Mutating a nanobody against the flagellar secretion chaperone FliS

Bacterial FliS target: MNYSKMLDAYSNSEKKAIVEAEDSHAMVLLLFDELIKTLRVFSQNLDPEKGNSEVRSENMSRALTIIYALQSSLDFEQGGEIAENLFRLYEYARQQVISEAKSLKAEGTLVAISSLEDIREAWVEIRSII

Starting nanobody, numbered sequentially: QVQLQESGGGLVQAGGSLRLSCAASGRIFRNSNMGWYRQAPGKERELVATITPQEVELYADSVRGRFTIARDNAKNTVYLQMNSLNPEDTAVYYCNAKRYEIDTGERVSYWGQGTQVTVSS

In silico complex, binder last:
């Protein structure tokens, strides 16, 4: 039995409690940034002449998976109105991705990206350390 | 030619209200995130409120519960209702439109010239 690894696990568990609070916010932010990136790649590949249909399909699936994770992680009790607003924005993004995968026209997905970027910028400002 | 036109600024006593308006061309307004920023003397421009085309509203903590943003898509106009004003709200208020240009795929910001809001004690 490796007692050194067991002791590291206890030390990590205590730091993990503090880091989990911070990791939770950081994890959501990483998923948020990944969603924006994925939606960009999806929208860039919507043009039938210039776009790659395999890249488009892959990023559609990835975006929908990320949206589900972000919507499922919302804490409406503590987040209140902000959580409700985020849910609506994620739902808009989901609907536009599905619709534009059929129409092959980048309009609503770009709107969703711009909205997510506005909120991302505001989130960073609110979270800045004094 | 002016692309975003603010109106409704002025002098008001503390505790008072003002309603700012920003008219935009349909080309700029359509599918744009509309917002209000403000800049007090000696300070950086800061976000006050933003409203997405889906009417999702976001407010700075300093104005939450006192200010309300709304958009009228038929008139290509965004509003900021400012209630319970205090002297710290004194600033130049700027209308902002953010959108992706479909041709380039780049995110572009459009700004108004600003309207002065002065709250006296």
């Amino acid at each position: 039995m490796n007692y050194s690894k067991m002791l590291d696990a206890y030390s990590n568990s205590e730091k993990k409690a503090i880091v989990e609070a911070e990791d939770s916010h950081a994890m959501v932010l990483l998923l948020f940034d990944e969603l924006i990136k994925t939606l960009r790649v999806f929208s860039q590949n919507l043009d039938p002449e210039k776009g790659n249909s395999e890249v488009r399909s892959e990023n559609m699936s990835r975006a929908l998976t990320i949206i589900y994770a972000l919507q499922s992680s919302l804490d409406f009790e503590q987040g209140g109105e902000i959580a409700e607003n985020l849910f609506r924005l994620y739902e808009y993004a989901r609907q536009q991705v599905i619709s534009e995968a059929k129409s092959l026209k980048a309009e609503g997905t770009l709107v969703a990206i711009s909205s997510l970027e506005d909120i991302r910028e505001a989130w960073v400002e609110i979270r800045s350390i004094i | 030619q002016v692309q975003l036109q603010e109106s409704g600024g002025g002098l008001v006593q503390a505790g008072g209200s003002l309603r700012l308006s920003c008219a935009a061309s349909g080309r700029i307004f359509r599918n744009s995130n509309m917002g209000w920023y403000r800049q007090a003397p000696g300070k950086e421009r800061e976000l006050v409120a933003t409203i997405t085309p889906q009417e999702v509203e976001l407010y700075a903590d300093s104005v939450r519960g006192r200010f309300t943003i709304a958009r009228d898509n038929a008139k290509n106009t965004v509003y900021l209702q400012m209630n319970s004003l205090n002297p710290e709200d004194t600033a130049v208020y700027y209308c902002n439109a953010k959108r992706y240009e479909i041709d380039t795929g780049e995110r572009v910001s459009y700004w108004g010239q600003g309207t002065q809001v002065t709250v006296s004690s």

All structures and binding effects here are predictions and may be mistaken.

1. Problem: Is T50L/K98G/R107Y predicted to be worth keeping over the incumbent, the best design so far? Solution: No, binding declines. The binder's CDR3 residues Lys98 and Arg107 form salt bridges with FliS Asp118, and Arg107 also with FliS Glu117 and Glu121. The candidate has no reliable pose. Removing positive charge opposite this acidic patch is a plausible cause, though T50L may contribute.

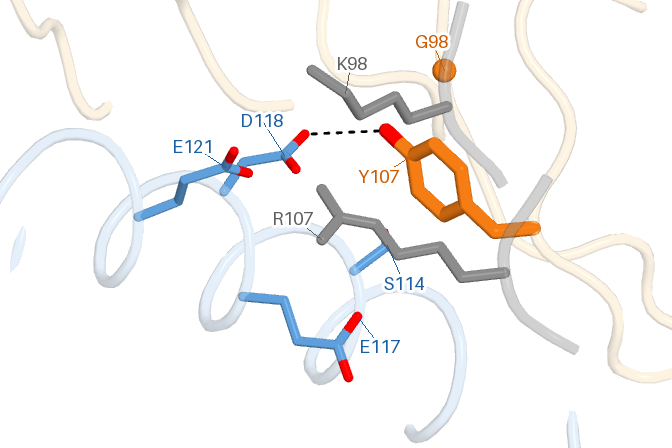
R107Y and K98G near FliS Ser114, Glu117, Asp118 and Glu121, with old side chains gray, new ones orange and target residues blue. Throughout, dashed lines are the polar contacts of just the one model drawn; a bond that most other predictions lack is treated as absent in the text.

2. Problem: Is the predicted effect of T52S beneficial, detrimental or neutral? Solution: Detrimental. In CDR2, binder Thr52 packs against FliS Ser115, whereas the serine candidate cannot be placed with confidence. Serine lacks threonine's methyl group, suggesting that this spot needs some bulk.

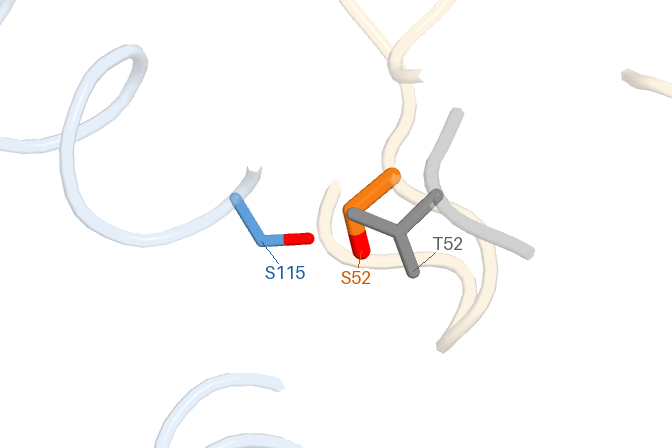
T52S beside FliS Ser115.

3. Problem: After V56Y/R99Y, does predicted binding go down? Solution: Yes, it does. Binder Val56 rests on FliS Asn85, while binder Arg99 only grazes FliS Ser114. No dependable pose emerges, and the effects of the two aromatic rings cannot be separated.

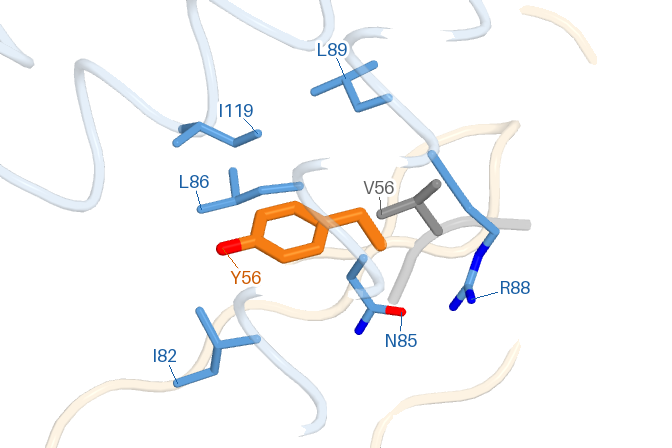
V56Y near FliS Asn85, Leu86, Arg88 and Leu89.

4. Problem: Is T52V/E57T predicted to improve on the incumbent? Solution: Yes, greatly, and it becomes the incumbent. Binder Val52 keeps the packing on FliS Ser115, and Thr57 gives up a faint contact with FliS Asn85. Nearby, binder Val56 gains FliS Leu86 and binder Leu58 gains FliS Ala122, although binder Asn33 loses its hydrogen bond to FliS Ser115. Better nonpolar packing may explain the gain, but neither mutation is tested alone.

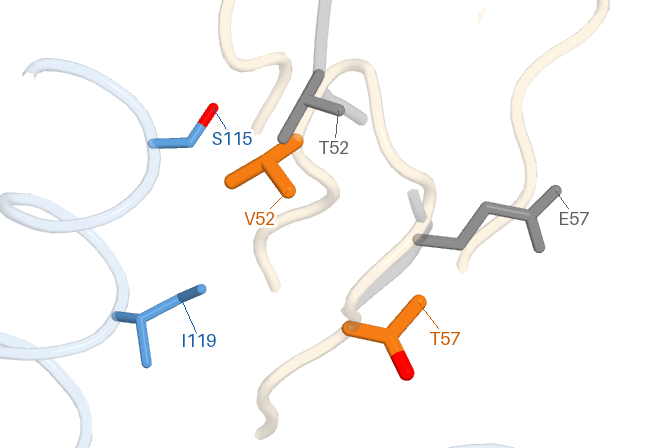
T52V and E57T with FliS Ser115 and Ile119.

5. Problem: Would R99Q strengthen the modelled grip on the target? Solution: No, it weakens it sharply. Either side chain merely brushes FliS Ser114. Elsewhere, binder Arg107 gains a salt bridge to FliS Glu121 but loses its hydrogen bonds to FliS Ser114, and binder Ile102 leaves FliS Glu107. Arg99 may therefore help indirectly, by supporting the shape of CDR3.

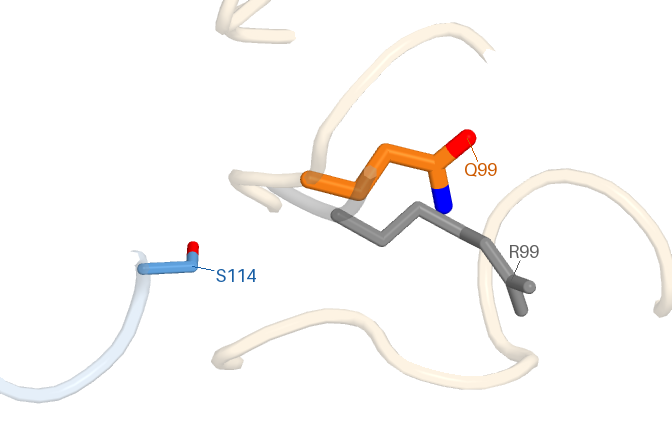
R99Q beside FliS Ser114.

6. Problem: Would R30K/T50P be worth adopting for predicted binding? Solution: Not especially; little changes, and the incumbent stays. Binder position 30 has no lasting contact either way. Binder Pro50 and Leu47 pack on FliS Ala122, and Leu47 also engages FliS Glu125. However, binder Asn33 and Tyr100 lose hydrogen bonds to FliS Asp118 and Glu117, respectively, so gains and losses seem to cancel.

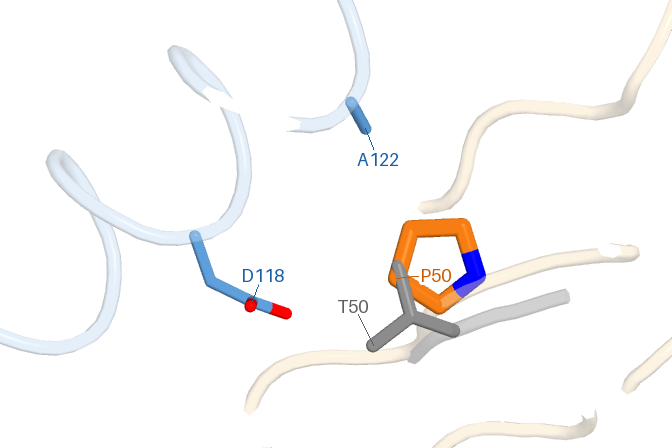
T50P near FliS Asp118 and Ala122.

7. Problem: Which label fits the prediction for N33V/L58T/K98N: beneficial, detrimental or neutral? Solution: Strongly detrimental. In CDR1, binder Asn33 hydrogen-bonds to FliS Ser114 and Asp118, which valine's side chain cannot do. The candidate also shrinks Leu58, which lies against FliS Ile119 and Ala122, and removes Lys98's charge. Its placement is uncertain, and any of these changes could be responsible.

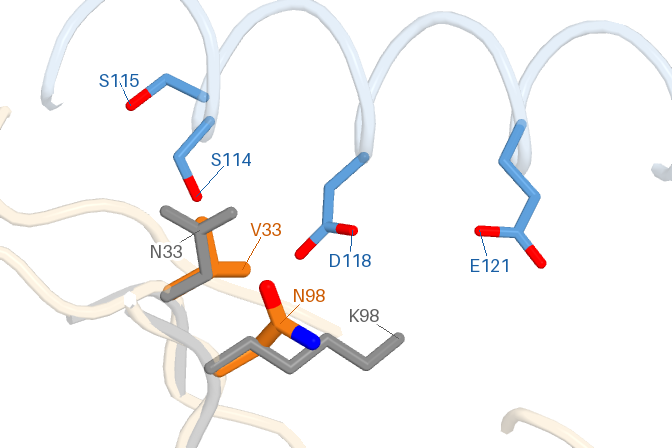
N33V and K98N laid onto the earlier design's pose, near FliS Ser114, Ser115, Asp118 and Glu121.

8. Problem: Does E55G lower predicted binding? Solution: No, it raises it, and this candidate takes over as incumbent. Binder position 55 hydrogen-bonds to FliS Asn85 through its backbone, so glycine keeps that bond. Binder Asn33 regains FliS Ser115, and binder Lys98 adds a salt bridge to FliS Glu121. Glycine's flexibility, or one less negative charge near an acidic surface, may let the binder settle better.

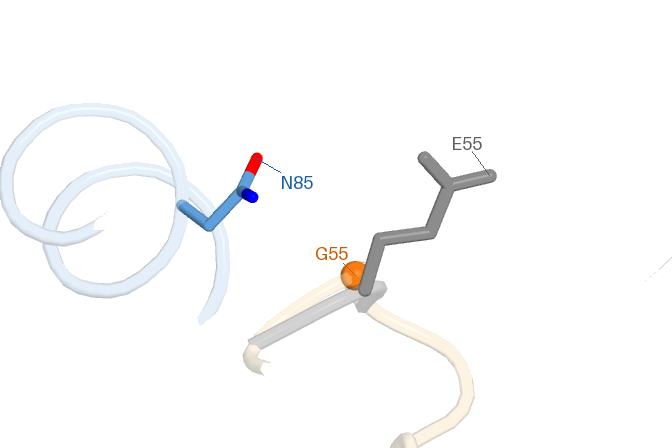
E55G beside FliS Asn85.

9. Problem: Is Y59R expected to be an improvement on the incumbent? Solution: No, it is a step backward. At this binder position, tyrosine and arginine alike make only glancing contact with FliS Glu125. The contacts do not explain the decline.

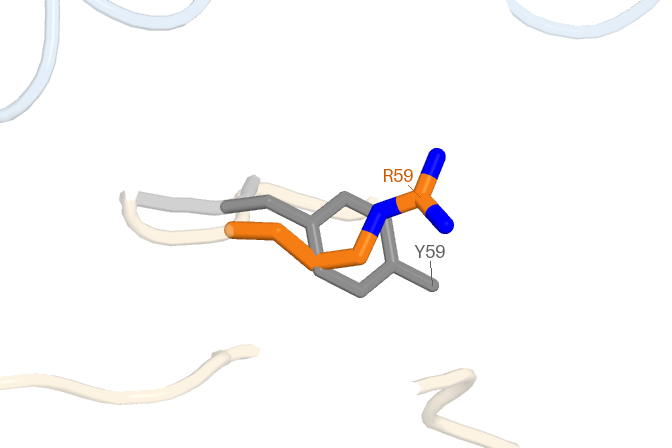
Y59R, with no target residue close enough to be drawn.

10. Problem: Would V52L/Q54E/R99G tighten the predicted grip? Solution: No, it loosens it greatly. Binder Gln54 packs on FliS Leu89 and Tyr92 and hydrogen-bonds to FliS Ser115, a setting where a charge may be unwelcome. The candidate also enlarges Val52 and removes Arg99, which already appears sensitive. With no trustworthy pose, the cause remains open.

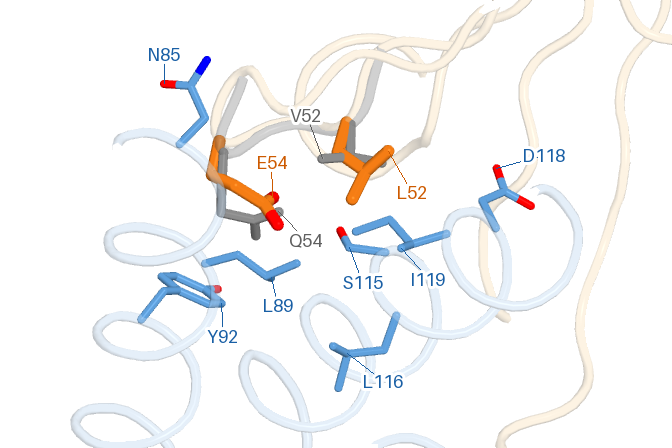
Q54E and V52L laid onto the earlier design's pose, near FliS Leu89, Tyr92 and Ser115.

11. Problem: Is V52T/P53V/I102S worth keeping, going by predicted binding? Solution: Not particularly; it roughly matches the incumbent, which stays. Binder Thr52 still meets FliS Ser115, and Val53 packs on FliS Val111, which proline only skims. Binder Ser102 gives up FliS Glu107, but binder Arg30 and Asn31 make polar contacts there instead, perhaps compensating. Threonine evidently remains workable at position 52 in this combination.

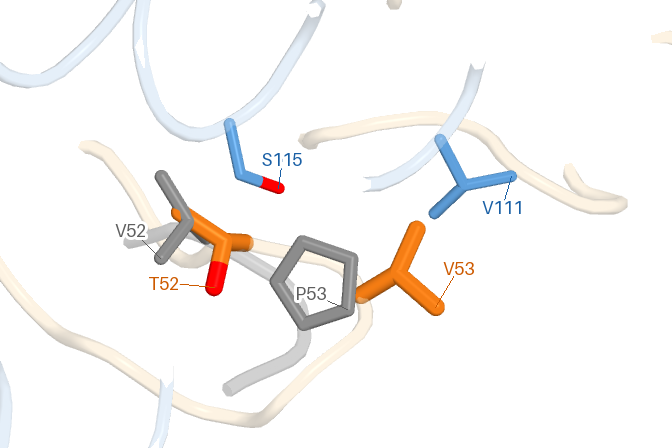
P53V and V52T beside FliS Val111 and Ser115.

12. Problem: Is Q54K/K98Y predicted to be beneficial, detrimental or neutral? Solution: Strongly detrimental. Binder Lys54 puts a charge where glutamine meets FliS Leu89 and Tyr92, and Tyr98 cannot reproduce lysine's salt bridges to FliS Asp118 and Glu121. No convincing pose forms, and either mutation could account for that.

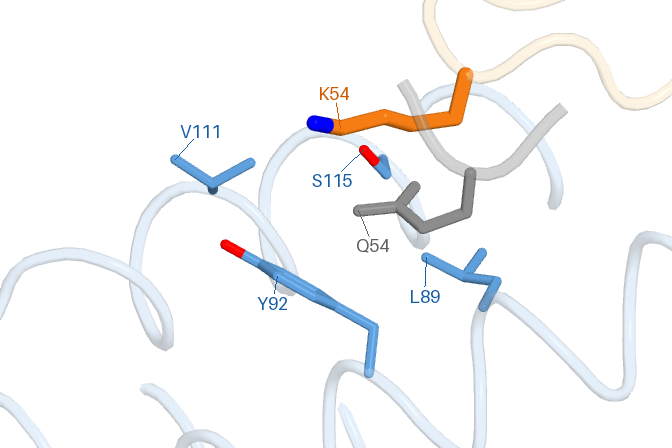
Q54K near FliS Leu89, Tyr92, Val111 and Ser115.

13. Problem: With Q54P/L58V/G105Y, is binding expected to fall? Solution: No, it rises, making this the new incumbent. Binder Pro54 keeps the packing on FliS Leu89 and Tyr92, and although glutamine's hydrogen bond to FliS Ser115 goes, the backbone of binder Pro53 now supplies one. Binder Val58 retains only slight contact with FliS Ile119 and Ala122. Where glycine makes no steady contact, binder Tyr105 packs on FliS Gln44, Ala106 and Leu110 and hydrogen-bonds to the backbone of FliS Ser43. This added surface is an appealing explanation, but the mutations are only tested together.

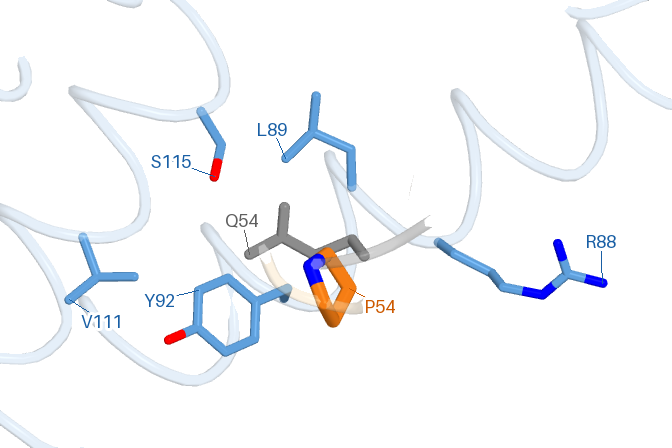
Q54P near FliS Arg88, Leu89, Tyr92 and Ser115.

14. Problem: Does V52F improve on the incumbent in the prediction? Solution: No, it is a setback. Binder Phe52 reaches beyond FliS Ser115 to Asp118 and Ile119. Binder Asn33, though, loses its hydrogen bonds to FliS Asp118 and the Ser114 backbone while gaining one to Ser115. The ring probably disturbs this polar network at a cost greater than its extra packing repays.

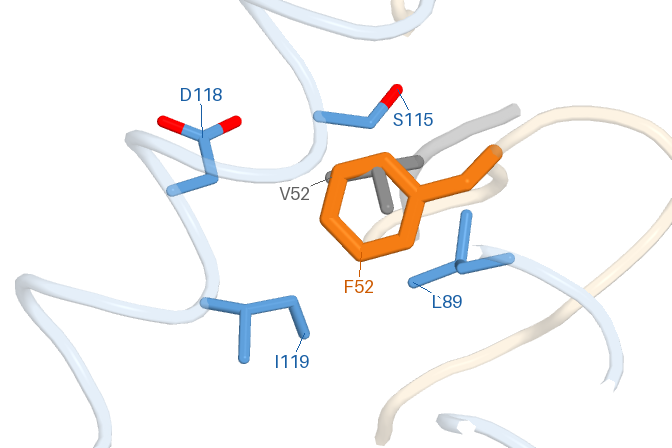
V52F near FliS Leu89, Ser115, Asp118 and Ile119.

15. Problem: Would N33S/K98N strengthen the computed hold on FliS? Solution: No, it weakens it greatly. Both new binder residues hydrogen-bond to FliS Asp118, but position 33 no longer holds FliS Ser114, and Lys98's salt bridges disappear. Binder Arg107 also loses its hydrogen bonds to FliS Ser114. Short, neutral side chains seem unable to sustain this network, though their separate costs are unknown.

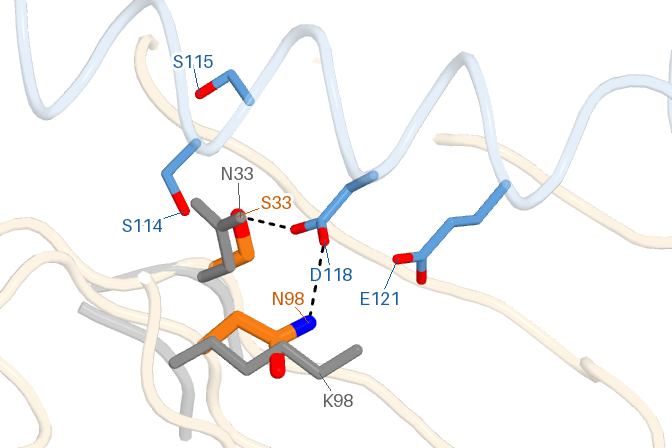
N33S and K98N near FliS Ser114, Ser115, Asp118 and Glu121.

16. Problem: If Y105M/R107S were adopted, would predicted binding justify keeping it? Solution: No, binding declines steeply. Binder Met105 lacks the ring and hydroxyl that tyrosine presents to FliS Ser43, Gln44 and Leu110. Binder Ser107 lacks arginine's reach and charge for FliS Glu117, Asp118 and Glu121. The pose becomes doubtful, and both losses may matter.

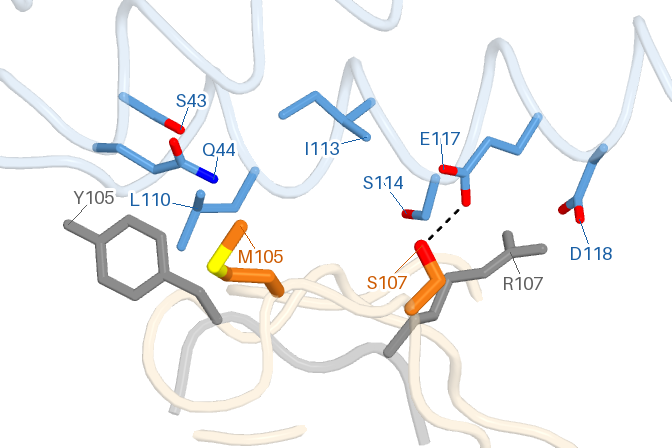
R107S and Y105M near FliS Ser43, Gln44, Leu110, Glu117 and Asp118.

17. Problem: How should the predicted effect of Y100I be labelled: beneficial, detrimental or neutral? Solution: Detrimental. Binder Ile100 still packs on FliS Leu110, Ile113 and Ser114, but tyrosine's packing and hydrogen bond with FliS Glu117 are gone. Binder Lys98 also loses its salt bridge to FliS Asp118. Despite new contacts elsewhere, a purely nonpolar side chain appears to do only part of tyrosine's job.

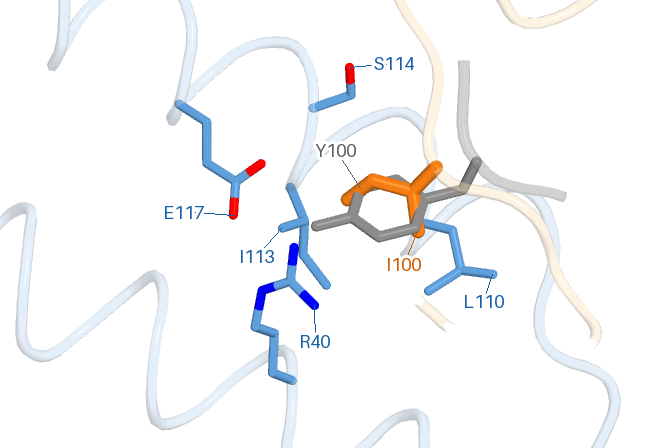
Y100I near FliS Leu110, Ile113, Ser114 and Glu117.

The best design is candidate 13, which carries T52V/Q54P/E55G/E57T/L58V/G105Y. It is predicted to bind far better than the starting nanobody, and its interface is modelled with confidence.

Final sequence: QVQLQESGGGLVQAGGSLRLSCAASGRIFRNSNMGWYRQAPGKERELVATIVPPGVTVYADSVRGRFTIARDNAKNTVYLQMNSLNPEDTAVYYCNAKRYEIDTYERVSYWGQGTQVTVSS

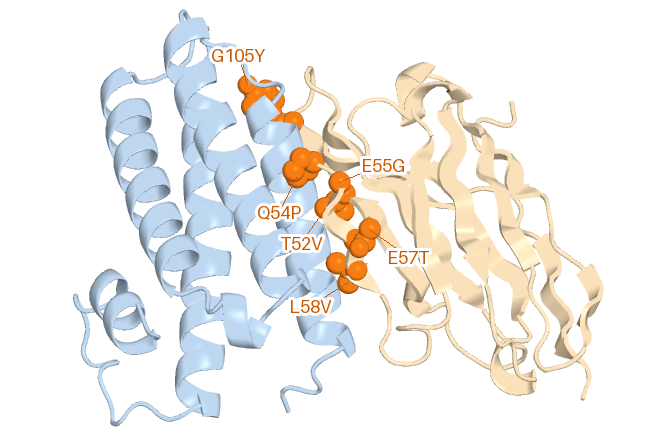
The final complex, with FliS pale blue, the binder pale orange and side chains that differ from the start as orange spheres.

The predictions favor a binder that meets FliS Glu117, Asp118 and Glu121 with long, positive side chains at positions 98 and 107, while binder Asn33 hydrogen-bonds to FliS Ser114 and Asp118. They favor tyrosine at binder position 100, spanning FliS Leu110 to Glu117, and the best design adds another at 105, near FliS Gln44 and Leu110. In CDR2 they favor compact, uncharged residues: valine or threonine at 52 against FliS Ser115, glycine at 55 and, in combination with other mutations, proline at 54 against FliS Leu89 and Tyr92.

The predictions argue against shrinking or enlarging binder position 52, and against replacing Arg99 or Tyr59 even though both make little contact. Candidates that charge position 54 or replace Asn33, Lys98 or Arg107 also fare worse, although those mutations always come with others.